# Fitting a nanobody to a methyltransferase surface

How does a binder cover exposed hydrophobic side chains when charged and polar groups lie all around them? Burying a leucine is favorable, but taking water away from a nearby lysine or glutamate has a cost. This is the problem posed by our site on demethylrebeccamycin-D-glucose O-methyltransferase from Eubacteriales, a surface built mainly from a helix and neighboring strands and loops.

Target sequence: MKYRKLVENAKKPNGFWGKMMIKAMNKGHSSLTSWGLEHMNIERTATVLDIGCGGGKTVDRLCSIVANGKVYGIDYSELSVKSSEKLNSKNILCNKAKILQASVSDMPFDDNTFDNITAVETYYFWPDKENDVKEVFRVLKKGGTVMLLFEMLRTDDDPFKWEKVENMLNIKSVTPQEIRAVLESAGFQNINTYTKEGTTWLCATAQKPKDDEN

Starting nanobody (VHH): QVKLEESGGGLVQAGGSLRLSCAASERADSIYLMAWFRQAPGAEREFVAVIFWRTGATYYADSVKGRFTISRDNAKVTVYLQMNNLKREDTAVYFCAVLLNNPYIVNEDPKLYWGQGTQVTVSS

In silico complex, binder last:
């Protein structure tokens, strides 16, 4: 399957091609998601949010991790929500998961709700990245952690590597420095970036400050 | 109070068909999902099928895939279960269930509301 068709369907998933894209996204993200989650400490009792949950594979995996917790997934796309609900039907009926159609720009959650937040391959599509990262900060508990996970790492020595995909989807790939800056501006601390030899992967983790004073 | 009214049960020969209906008293926009469960004599209640109200997503127990179809009528706030090619092992009381949508209260335990059940009996 051509990468271009796969990427175009990810942006506008509908009908036959949308179903194929959701399946391919789930497969292609499995090892990336496993690597990303190695950098998080998620307690079995955690309340976790997956932003841009797509076909729901990450939500399903998180449900296995938080044996005594709960997982929420959001996506802007109704087709993604539908596919995620189907994949996670058992988790939802057991009260382990809930899937909502929502924008990252205005999430239907109170301040300080989640222990951990994941966003796998979705940051590129956020409408207002600075504001949207602040919305992530808002719903994260004090001391809670966020992971932003990327397949398209951009580096200074290969700045045009993703140009075709960027032009096709009207998005920008990210550098470690760019994502650190956005996270710092939103008030996050303990910001880490990770790369993996032999891949184009980038993982960024960050923590919402605890309410500690001396 | 949430009220669920099941109908459409009865006696049918193996290989036959029945259609169950369940009307909810709630507004359509307050419903997250509706589902069918069943309980055979001496058994625990088991999942049959679910429909997610907003999206129309469906999911089925393996034992009924390809034979049963869940659907909804949004205007009547009614869920249906079309049961085809019925087998003796499908004999049970069938219960309708609803889960309401409350997206703003993350730590509240959501509650399934149950109908009274309708008997389905499949004879040889």
């Amino acid at each position: 399957m051509k990468y271009r068709k796969l990427v175009e369907n990810a942006k506008k998933p509908n009908g036959f091609w949308g179903k194929m894209m959701i399946k391919a996204m789930n497969k292609g993200h499995s090892s990336l998601t496993s690597w990303g989650l190695e950098h998080m400490n998620i307690e079995r009792t955690a309340t976790v949010l997956d932003i841009g949950c797509g076909g729901g594979k990450t939500v399903d995996r998180l449900c296995s991790i938080v044996a005594n917790g709960k997982v929420y997934g959001i996506d802007y796309s109704e087709l993604s929500v539908k596919s995620s609900e189907k994949l996670n039907s058992k988790n939802i009926l057991c009260n382990k998961a809930k899937i909502l159609q929502a924008s990252v720009s205005d999430m239907p959650f109170d301040d300080n709700t989640f222990d951990n937040i994941t966003a796998v391959e979705t940051y590129y599509f956020w409408p207002d990245k600075e504001n949207d990262v602040k919305e992530v900060f808002r719903v994260l508990k004090k001391g809670g952690t966020v992971m932003l996970l990327f397949e398209m790492l951009r580096t200074d020595d290969d700045p045009f590597k993703w140009e075709k995909v960027e032009n096709m989807l009207n998005i920008k790939s990210v550098t470690p420095q760019e994502i650190r800056a956005v996270l710092e501006s939103a008030g996050f601390q303990n910001i880490n970036t990770y790369t993996k030899e032999g891949t184009t992967w980038l993982c960024a983790t960050a923590q919402k400050p605890k309410d500690d004073e001396n | 109070q949430v009220k669920l009214e099941e109908s459409g049960g009865g006696l049918v020969q193996a290989g036959g068909s029945l259609r169950l209906s369940c009307a909810a008293s709630e507004r359509a926009d307050s419903i997250y999902l509706m589902a069918w469960f069943r309980q055979a004599p001496g058994a625990e209640r088991e999942f049959v099928a679910v429909i997610f109200w907003r999206t129309g997503a469906t999911y089925y127990a393996d034992s009924v895939k390809g034979r049963f179809t869940i659907s909804r009528d949004n205007a009547k706030v009614t869920v249906y279960l079309q049961m085809n090619n019925l087998k003796r092992e499908d004999t049970a009381v069938y219960f309708c269930a609803v889960l309401l949508n409350n997206p703003y209260i993350v730590n509240e335990d959501p509650k399934l509301y149950w109908g009274q059940g309708t008997q389905v009996t499949v004879s040889s």

All structures and outcomes here are computed predictions, untested by experiment. Numbering is sequential along each chain and follows no antibody scheme.

At the start, the binder's CDR2 lies along the target helix that carries K82, E85, S89, I92 and L93. CDR1 reaches from that helix to the strand holding target K98, and CDR3 extends to the loop around target P108. A script chooses the swaps, and each trial is built on and compared with the best design so far.

## 1. Y104->R

The Y104->R variant is predicted to bind more strongly than the starting design. In CDR3, the tyrosine rests against target P108, whereas arginine forms a salt bridge with target D110. The charge pair plausibly outweighs the lost packing, which includes that of binder P110 against target N95. We keep the swap.

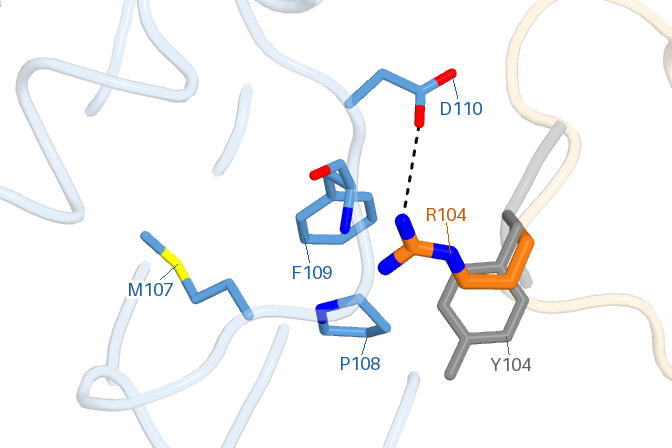
Y104->R near target M107, P108, F109 and D110, with the old side chain gray, the new one orange and target residues blue. These views use one predicted model apiece and draw its polar contacts as dashes; the discussion ignores those that don't recur across predictions.

## 2. V50->Y and P110->T

In this binder, V50->Y with P110->T sharply reduces predicted binding. V50 in CDR2 sits against target L93, while P110 in CDR3 only grazes target K70 and N95. The variant cannot be placed reliably on the target. Tyrosine may crowd the leucine, but either swap could be responsible, and both are dropped.

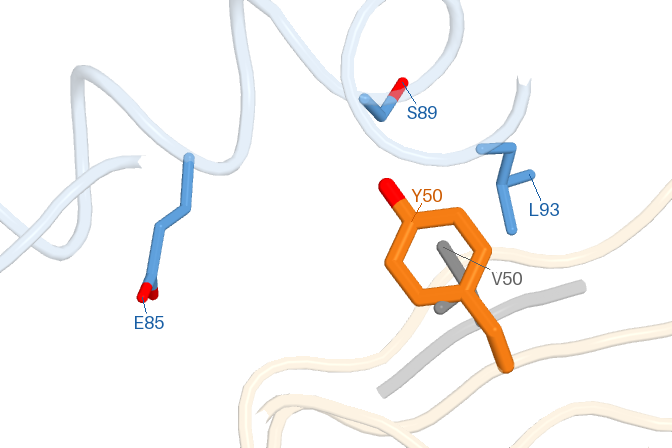
V50->Y beside target E85, S89 and L93.

## 3. A57->V

Introducing A57->V greatly lowers the modelled affinity. This CDR2 alanine touches target K82, and valine reaches target K86 as well. Added contact is not necessarily favorable: a branched side chain may be too bulky this close to the helix. Alanine stays.

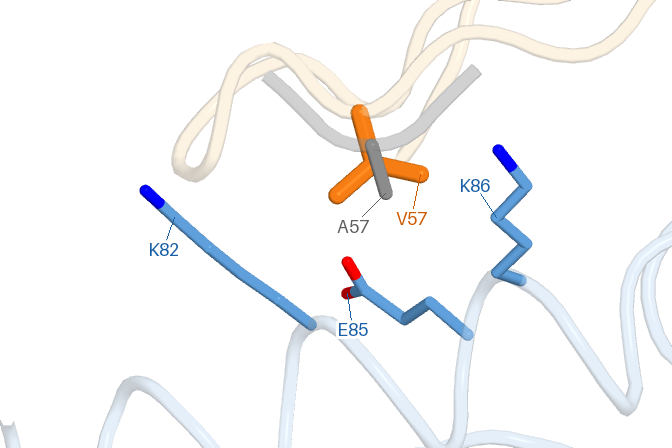
A57->V beside target K82, E85 and K86.

## 4. N101->V and N102->M

Together, N101->V and N102->M are expected to render the binder far less potent at binding. In CDR3, N101 brushes target K98 and L100, and N102 has a backbone hydrogen bond to that lysine. No dependable complex emerges with two hydrophobic replacements, perhaps because the loop changes shape. Both asparagines stay.

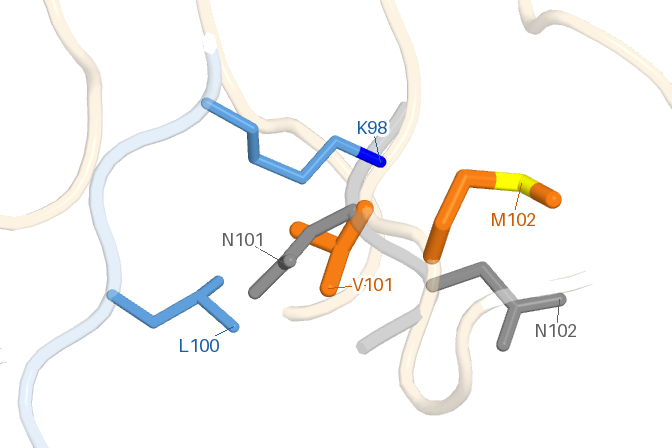
N101->V and N102->M near target K98 and L100.

## 5. Y32->H and D109->N

The variant with Y32->H and D109->N is predicted to bind far more weakly than the best design so far. Y32 in CDR1 lies against target I92 and K98 and hydrogen-bonds to the backbone of target I99. D109 in CDR3 hardly meets target N95. Histidine may be too short to do the tyrosine's job, but the variant's placement is uncertain and the two effects cannot be separated. Neither swap is kept.

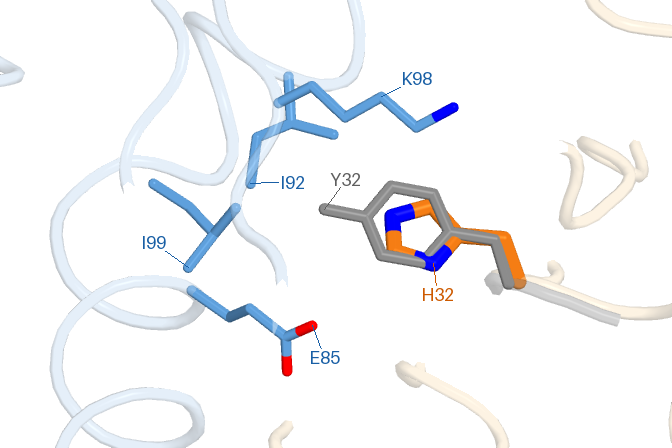
Y32->H among target E85, I92, K98 and I99.

## 6. T55->R

Here T55->R severely reduces computed binding. The CDR2 threonine touches target K82 and hydrogen-bonds to target E85. Arginine could in principle pair with that glutamate, yet no convincing binding mode is found. The position probably suits a short polar side chain, and threonine stays.

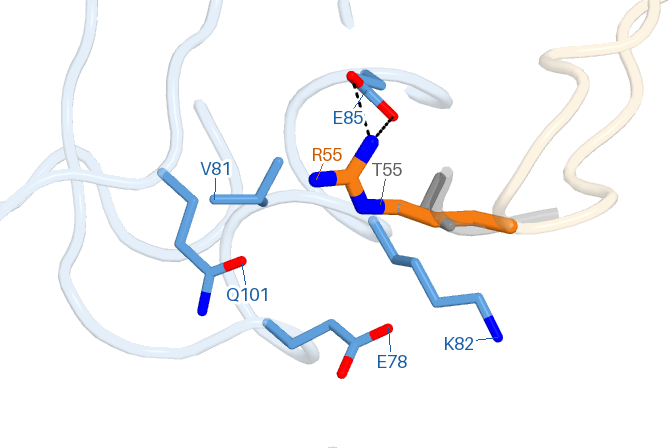
T55->R near target E78, V81, K82, E85 and Q101.

## 7. F52->M and V106->L

Introducing F52->M and V106->L lowers predicted affinity by a wide margin. The F52 ring in CDR2 covers target E85, S89 and I92. V106 in CDR3 contacts target Y72 and T113, with a backbone hydrogen bond to the former. The variant has no well-defined position on the target. Losing the ring and enlarging the valine are both possible causes, and both swaps are discarded.

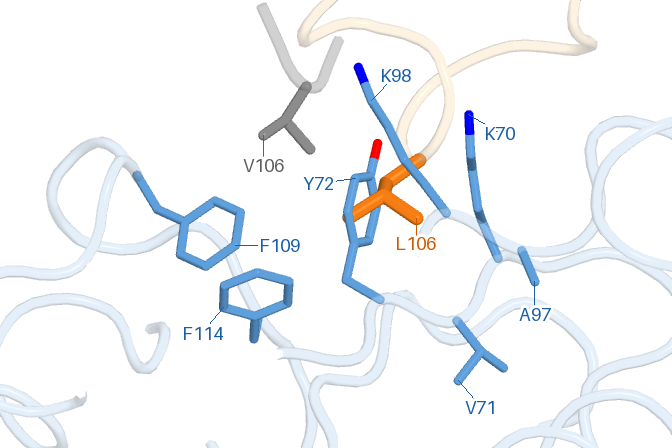
V106->L, with the variant laid onto the earlier design's pose, near target K70, Y72, K98 and F109.

## 8. V106->A

V106->A leaves the binder about as potent in predicted binding. Where valine meets target Y72 and T113, alanine meets target L100, P108 and F109 and makes a backbone hydrogen bond to target K98. Binder N107 picks up target T113, while N102 loses its hydrogen bond and R104 its salt bridge. CDR3 seems to trade one set of contacts for another of similar worth. We retain valine.

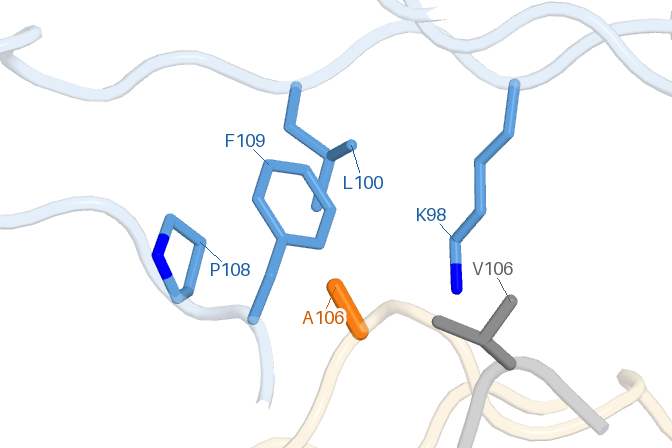
V106->A, with the old binder laid onto the new pose, near target K98, L100, P108 and F109.

## 9. P110->E

The P110->E variant is expected to bind more strongly than the best design so far. Proline only skims target K70 and N95. Glutamate forms salt bridges with target K70 and K98 and lies against the latter, and binder N107 gains a hydrogen bond to target T47. Giving two lysines a negative partner is the likely benefit. E110 is carried forward with R104.

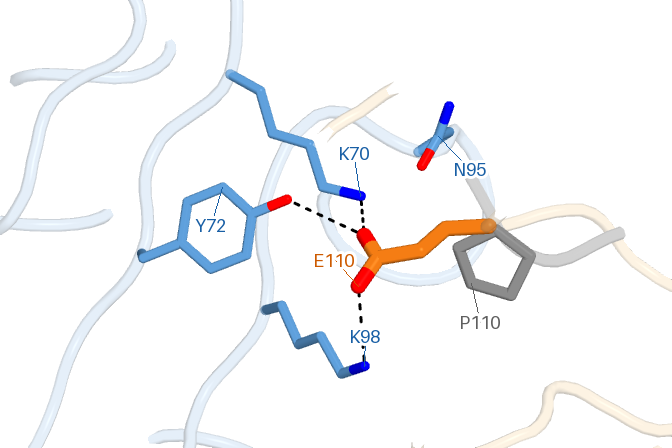
P110->E among target K70, Y72, N95 and K98.

## 10. A57->V and L100->D

In this binder, A57->V with L100->D reduces modelled binding. Valine again adds target K86 to its contact with K82. In CDR3, binder L100 scarcely reaches target K98, whereas aspartate makes a backbone hydrogen bond to it. Binder N107 also settles against target T47, and E110 gains a backbone hydrogen bond to target N95. Trial 3 makes valine the suspect, leaving the aspartate's own effect unknown. Both are dropped.

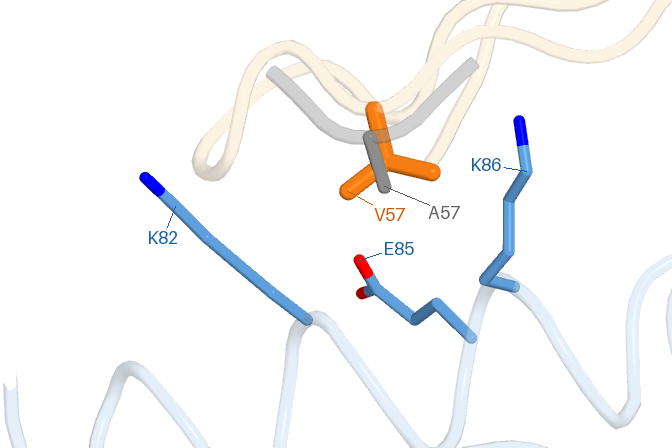
A57->V next to target K82, E85 and K86.

## 11. P103->T

Introducing P103->T keeps the predicted affinity about where it is. This CDR3 proline lightly touches target P108 and F109, and threonine leans on target L100 instead. The exchange appears even, so proline remains.

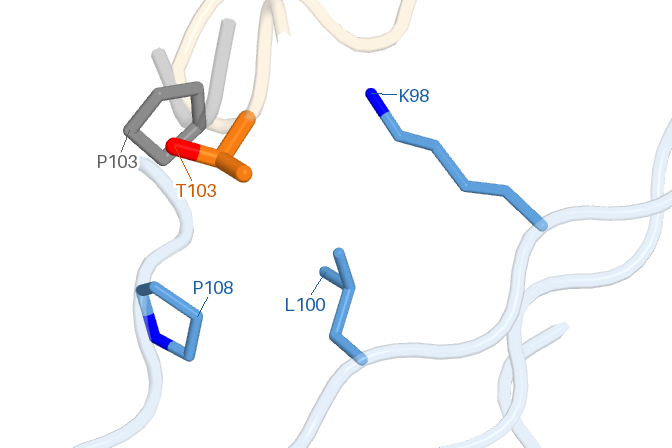
P103->T near target K98, L100 and P108.

## 12. A35->V

A35->V is computed to make binding neither appreciably stronger nor weaker. At this CDR1 position, valine turns alanine's marginal contact with target L93 into real packing. That leucine already has several binder neighbors, which may be why another adds little. We retain alanine.

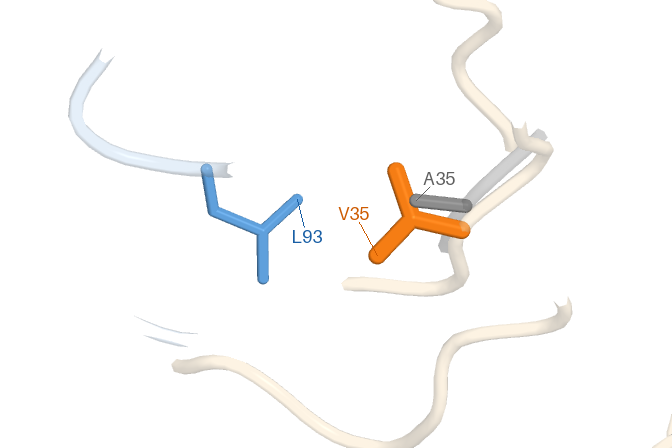
A35->V beside target L93.

## 13. F52->L

The F52->L variant is predicted to bind far more weakly than the best design so far. Without the ring across target E85, S89 and I92, no reliable complex is found. Leucine is also hydrophobic, so this single swap suggests that the helix needs the broad, flat face of phenylalanine, a reading consistent with trial 7. F52 stays.

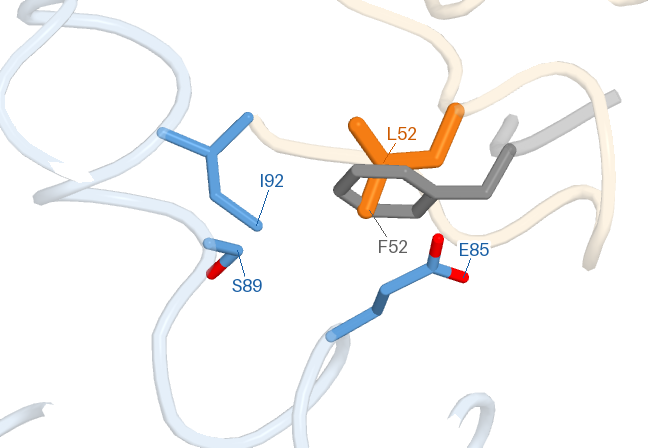
F52->L beside target E85, S89 and I92.

## 14. I105->Q and L112->Y

In this binder, I105->Q with L112->Y boosts predicted binding. Both lie in CDR3, and neither residue at 105 has a lasting contact with the target. L112 just reaches target L93, whereas tyrosine hydrogen-bonds to its backbone. Binder L100 also gains a backbone hydrogen bond to target K98, and V106 now touches target F109. The tyrosine's bond is an attractive explanation, but glutamine could act through loop shape. We keep both.

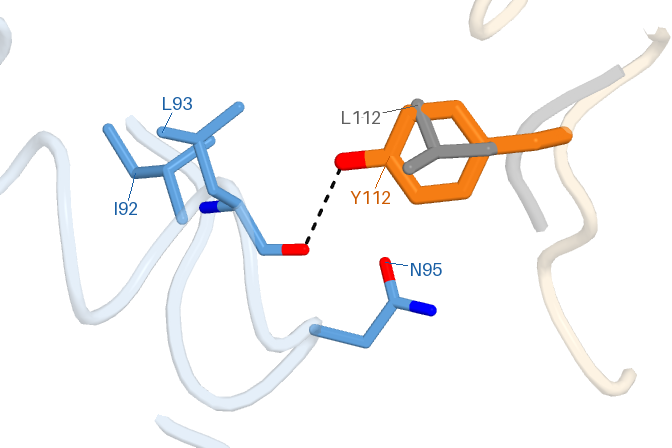
L112->Y near target I92, L93 and N95.

## 15. R54->T and L99->P

Introducing R54->T and L99->P lowers the expected affinity. At position 54 in CDR2, either residue only grazes target E78 and Q101. In CDR3, proline gives up the leucine's faint contact with target N95, and the adjacent binder L100 loses its backbone hydrogen bond to target K98. Proline's rigid backbone may distort the loop, though the pair does not isolate this. Neither is kept.

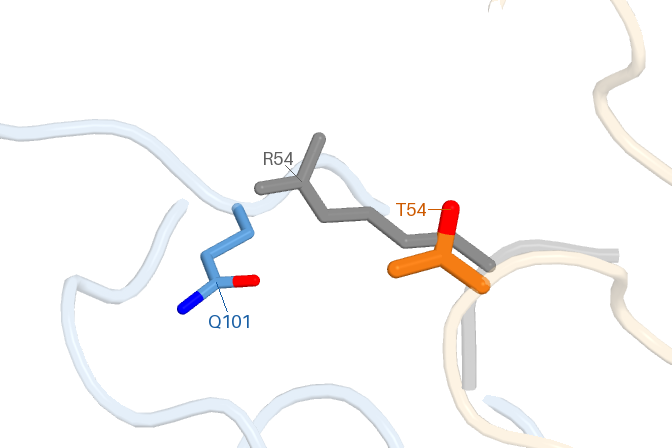
R54->T beside target Q101.

## 16. T55->E

T55->E is predicted to render the binder much less potent at binding. Glutamate preserves threonine's packing against target V81 and K82, but replaces the hydrogen bond to target E85 with a close approach of like charges. Binder F52, A57 and Y59 lose contact with target S89, K82 and K90, respectively. Repulsion probably contributes, but since arginine also fares badly, small size and the hydroxyl seem to matter. Threonine stays.

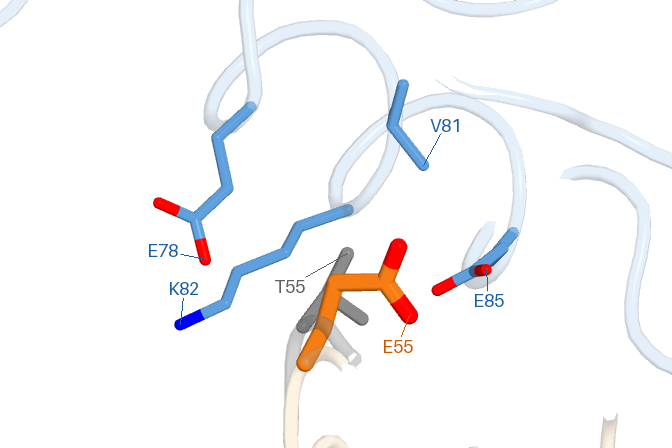
T55->E among target E78, V81, K82 and E85.

## 17. R54->S

The R54->S variant is expected to bind on par with the best design so far. Arginine brushes target E78 and Q101, and serine only E78. The long, charged side chain apparently contributes little at this edge of the interface. The best design so far is unchanged.

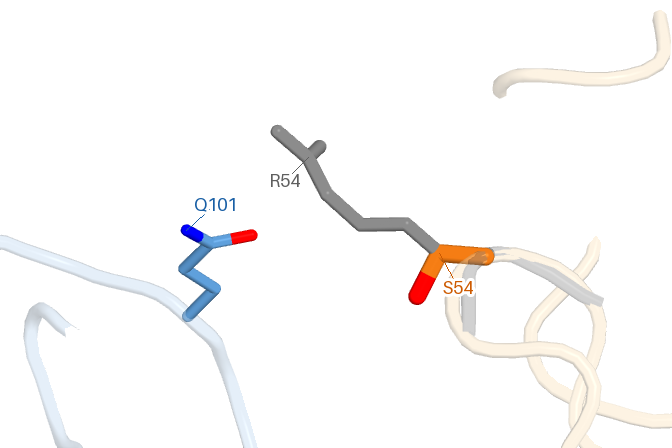
R54->S beside target Q101.

## 18. R54->S and L99->R

In this binder, R54->S with L99->R boosts modelled binding. Serine again only brushes target E78. Where L99 hardly reaches target N95, arginine hydrogen-bonds to it and to the backbone of target I92.

The rest of CDR3 adjusts. Binder N101 gains a hydrogen bond to target K98 as binder L100 loses its own, and P103 shifts from target P108 to target L100. Binder R104 adds packing against target D110, while V106 leaves target Y72. Since R54->S alone changes little, the gain most likely comes from L99->R. We keep both.

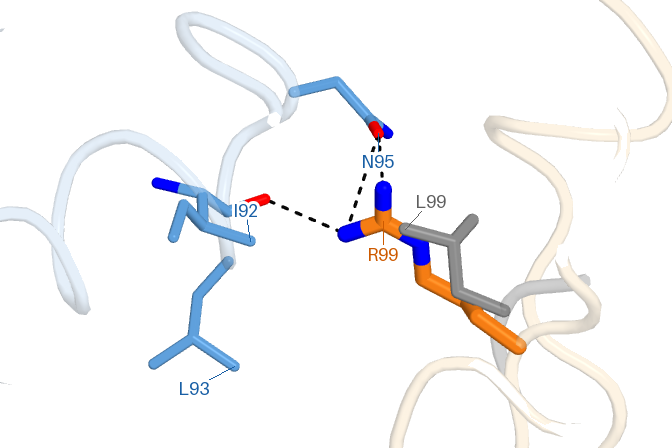
L99->R near target I92, L93 and N95.

## The final design

The overall best design comes from trial 18 and carries R54->S, L99->R, Y104->R, I105->Q, P110->E and L112->Y. It is predicted to bind far better than the start, and its interface is modelled with confidence.

Final sequence: QVKLEESGGGLVQAGGSLRLSCAASERADSIYLMAWFRQAPGAEREFVAVIFWSTGATYYADSVKGRFTISRDNAKVTVYLQMNNLKREDTAVYFCAVRLNNPRQVNEDEKYYWGQGTQVTVSS

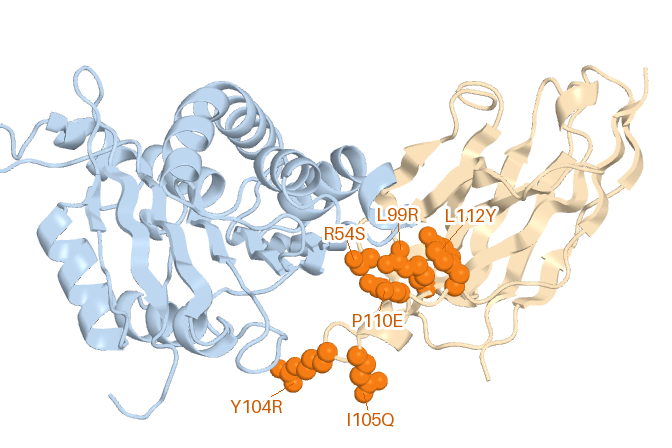
The whole final complex, with the target pale blue, the binder pale orange and side chains that differ from the start as orange spheres.

## What this target wants from a binder

Along the target helix, the predictions favor a close fit of shapes. Binder F52 lays an aromatic ring across target E85, S89 and I92, while binder F47, V50 and Y59 gather around target L93. Binder Y32 links the helix to the backbone of target I99. Near target K82 and E85, small residues are preferred: a hydrogen-bonding threonine at binder position 55 and alanine at 57.

In CDR3, the predictions favor partners for the target's charged and polar groups. Arginine at 104 pairs with target D110, despite lying near target R138. In the final complex, the binder's acidic E110 and D109 pair with target K70 and K98, respectively. Long hydrogen-bond donors, binder R99 and Y112, reach the target backbone at I92 and L93, although the tyrosine is tested only together with Q105.

The predictions argue against removing the ring at binder position 52, placing a long residue of either charge at 55, or adding branched bulk at 57. Paired swaps also counsel caution at 32, 50, 101 and 102, and with proline at 99, without establishing individual blame. The single swaps tried at 35, 54, 103 and 106 make little difference. On this surface, the favored course is to preserve the packing on the helix and satisfy the polar groups around it.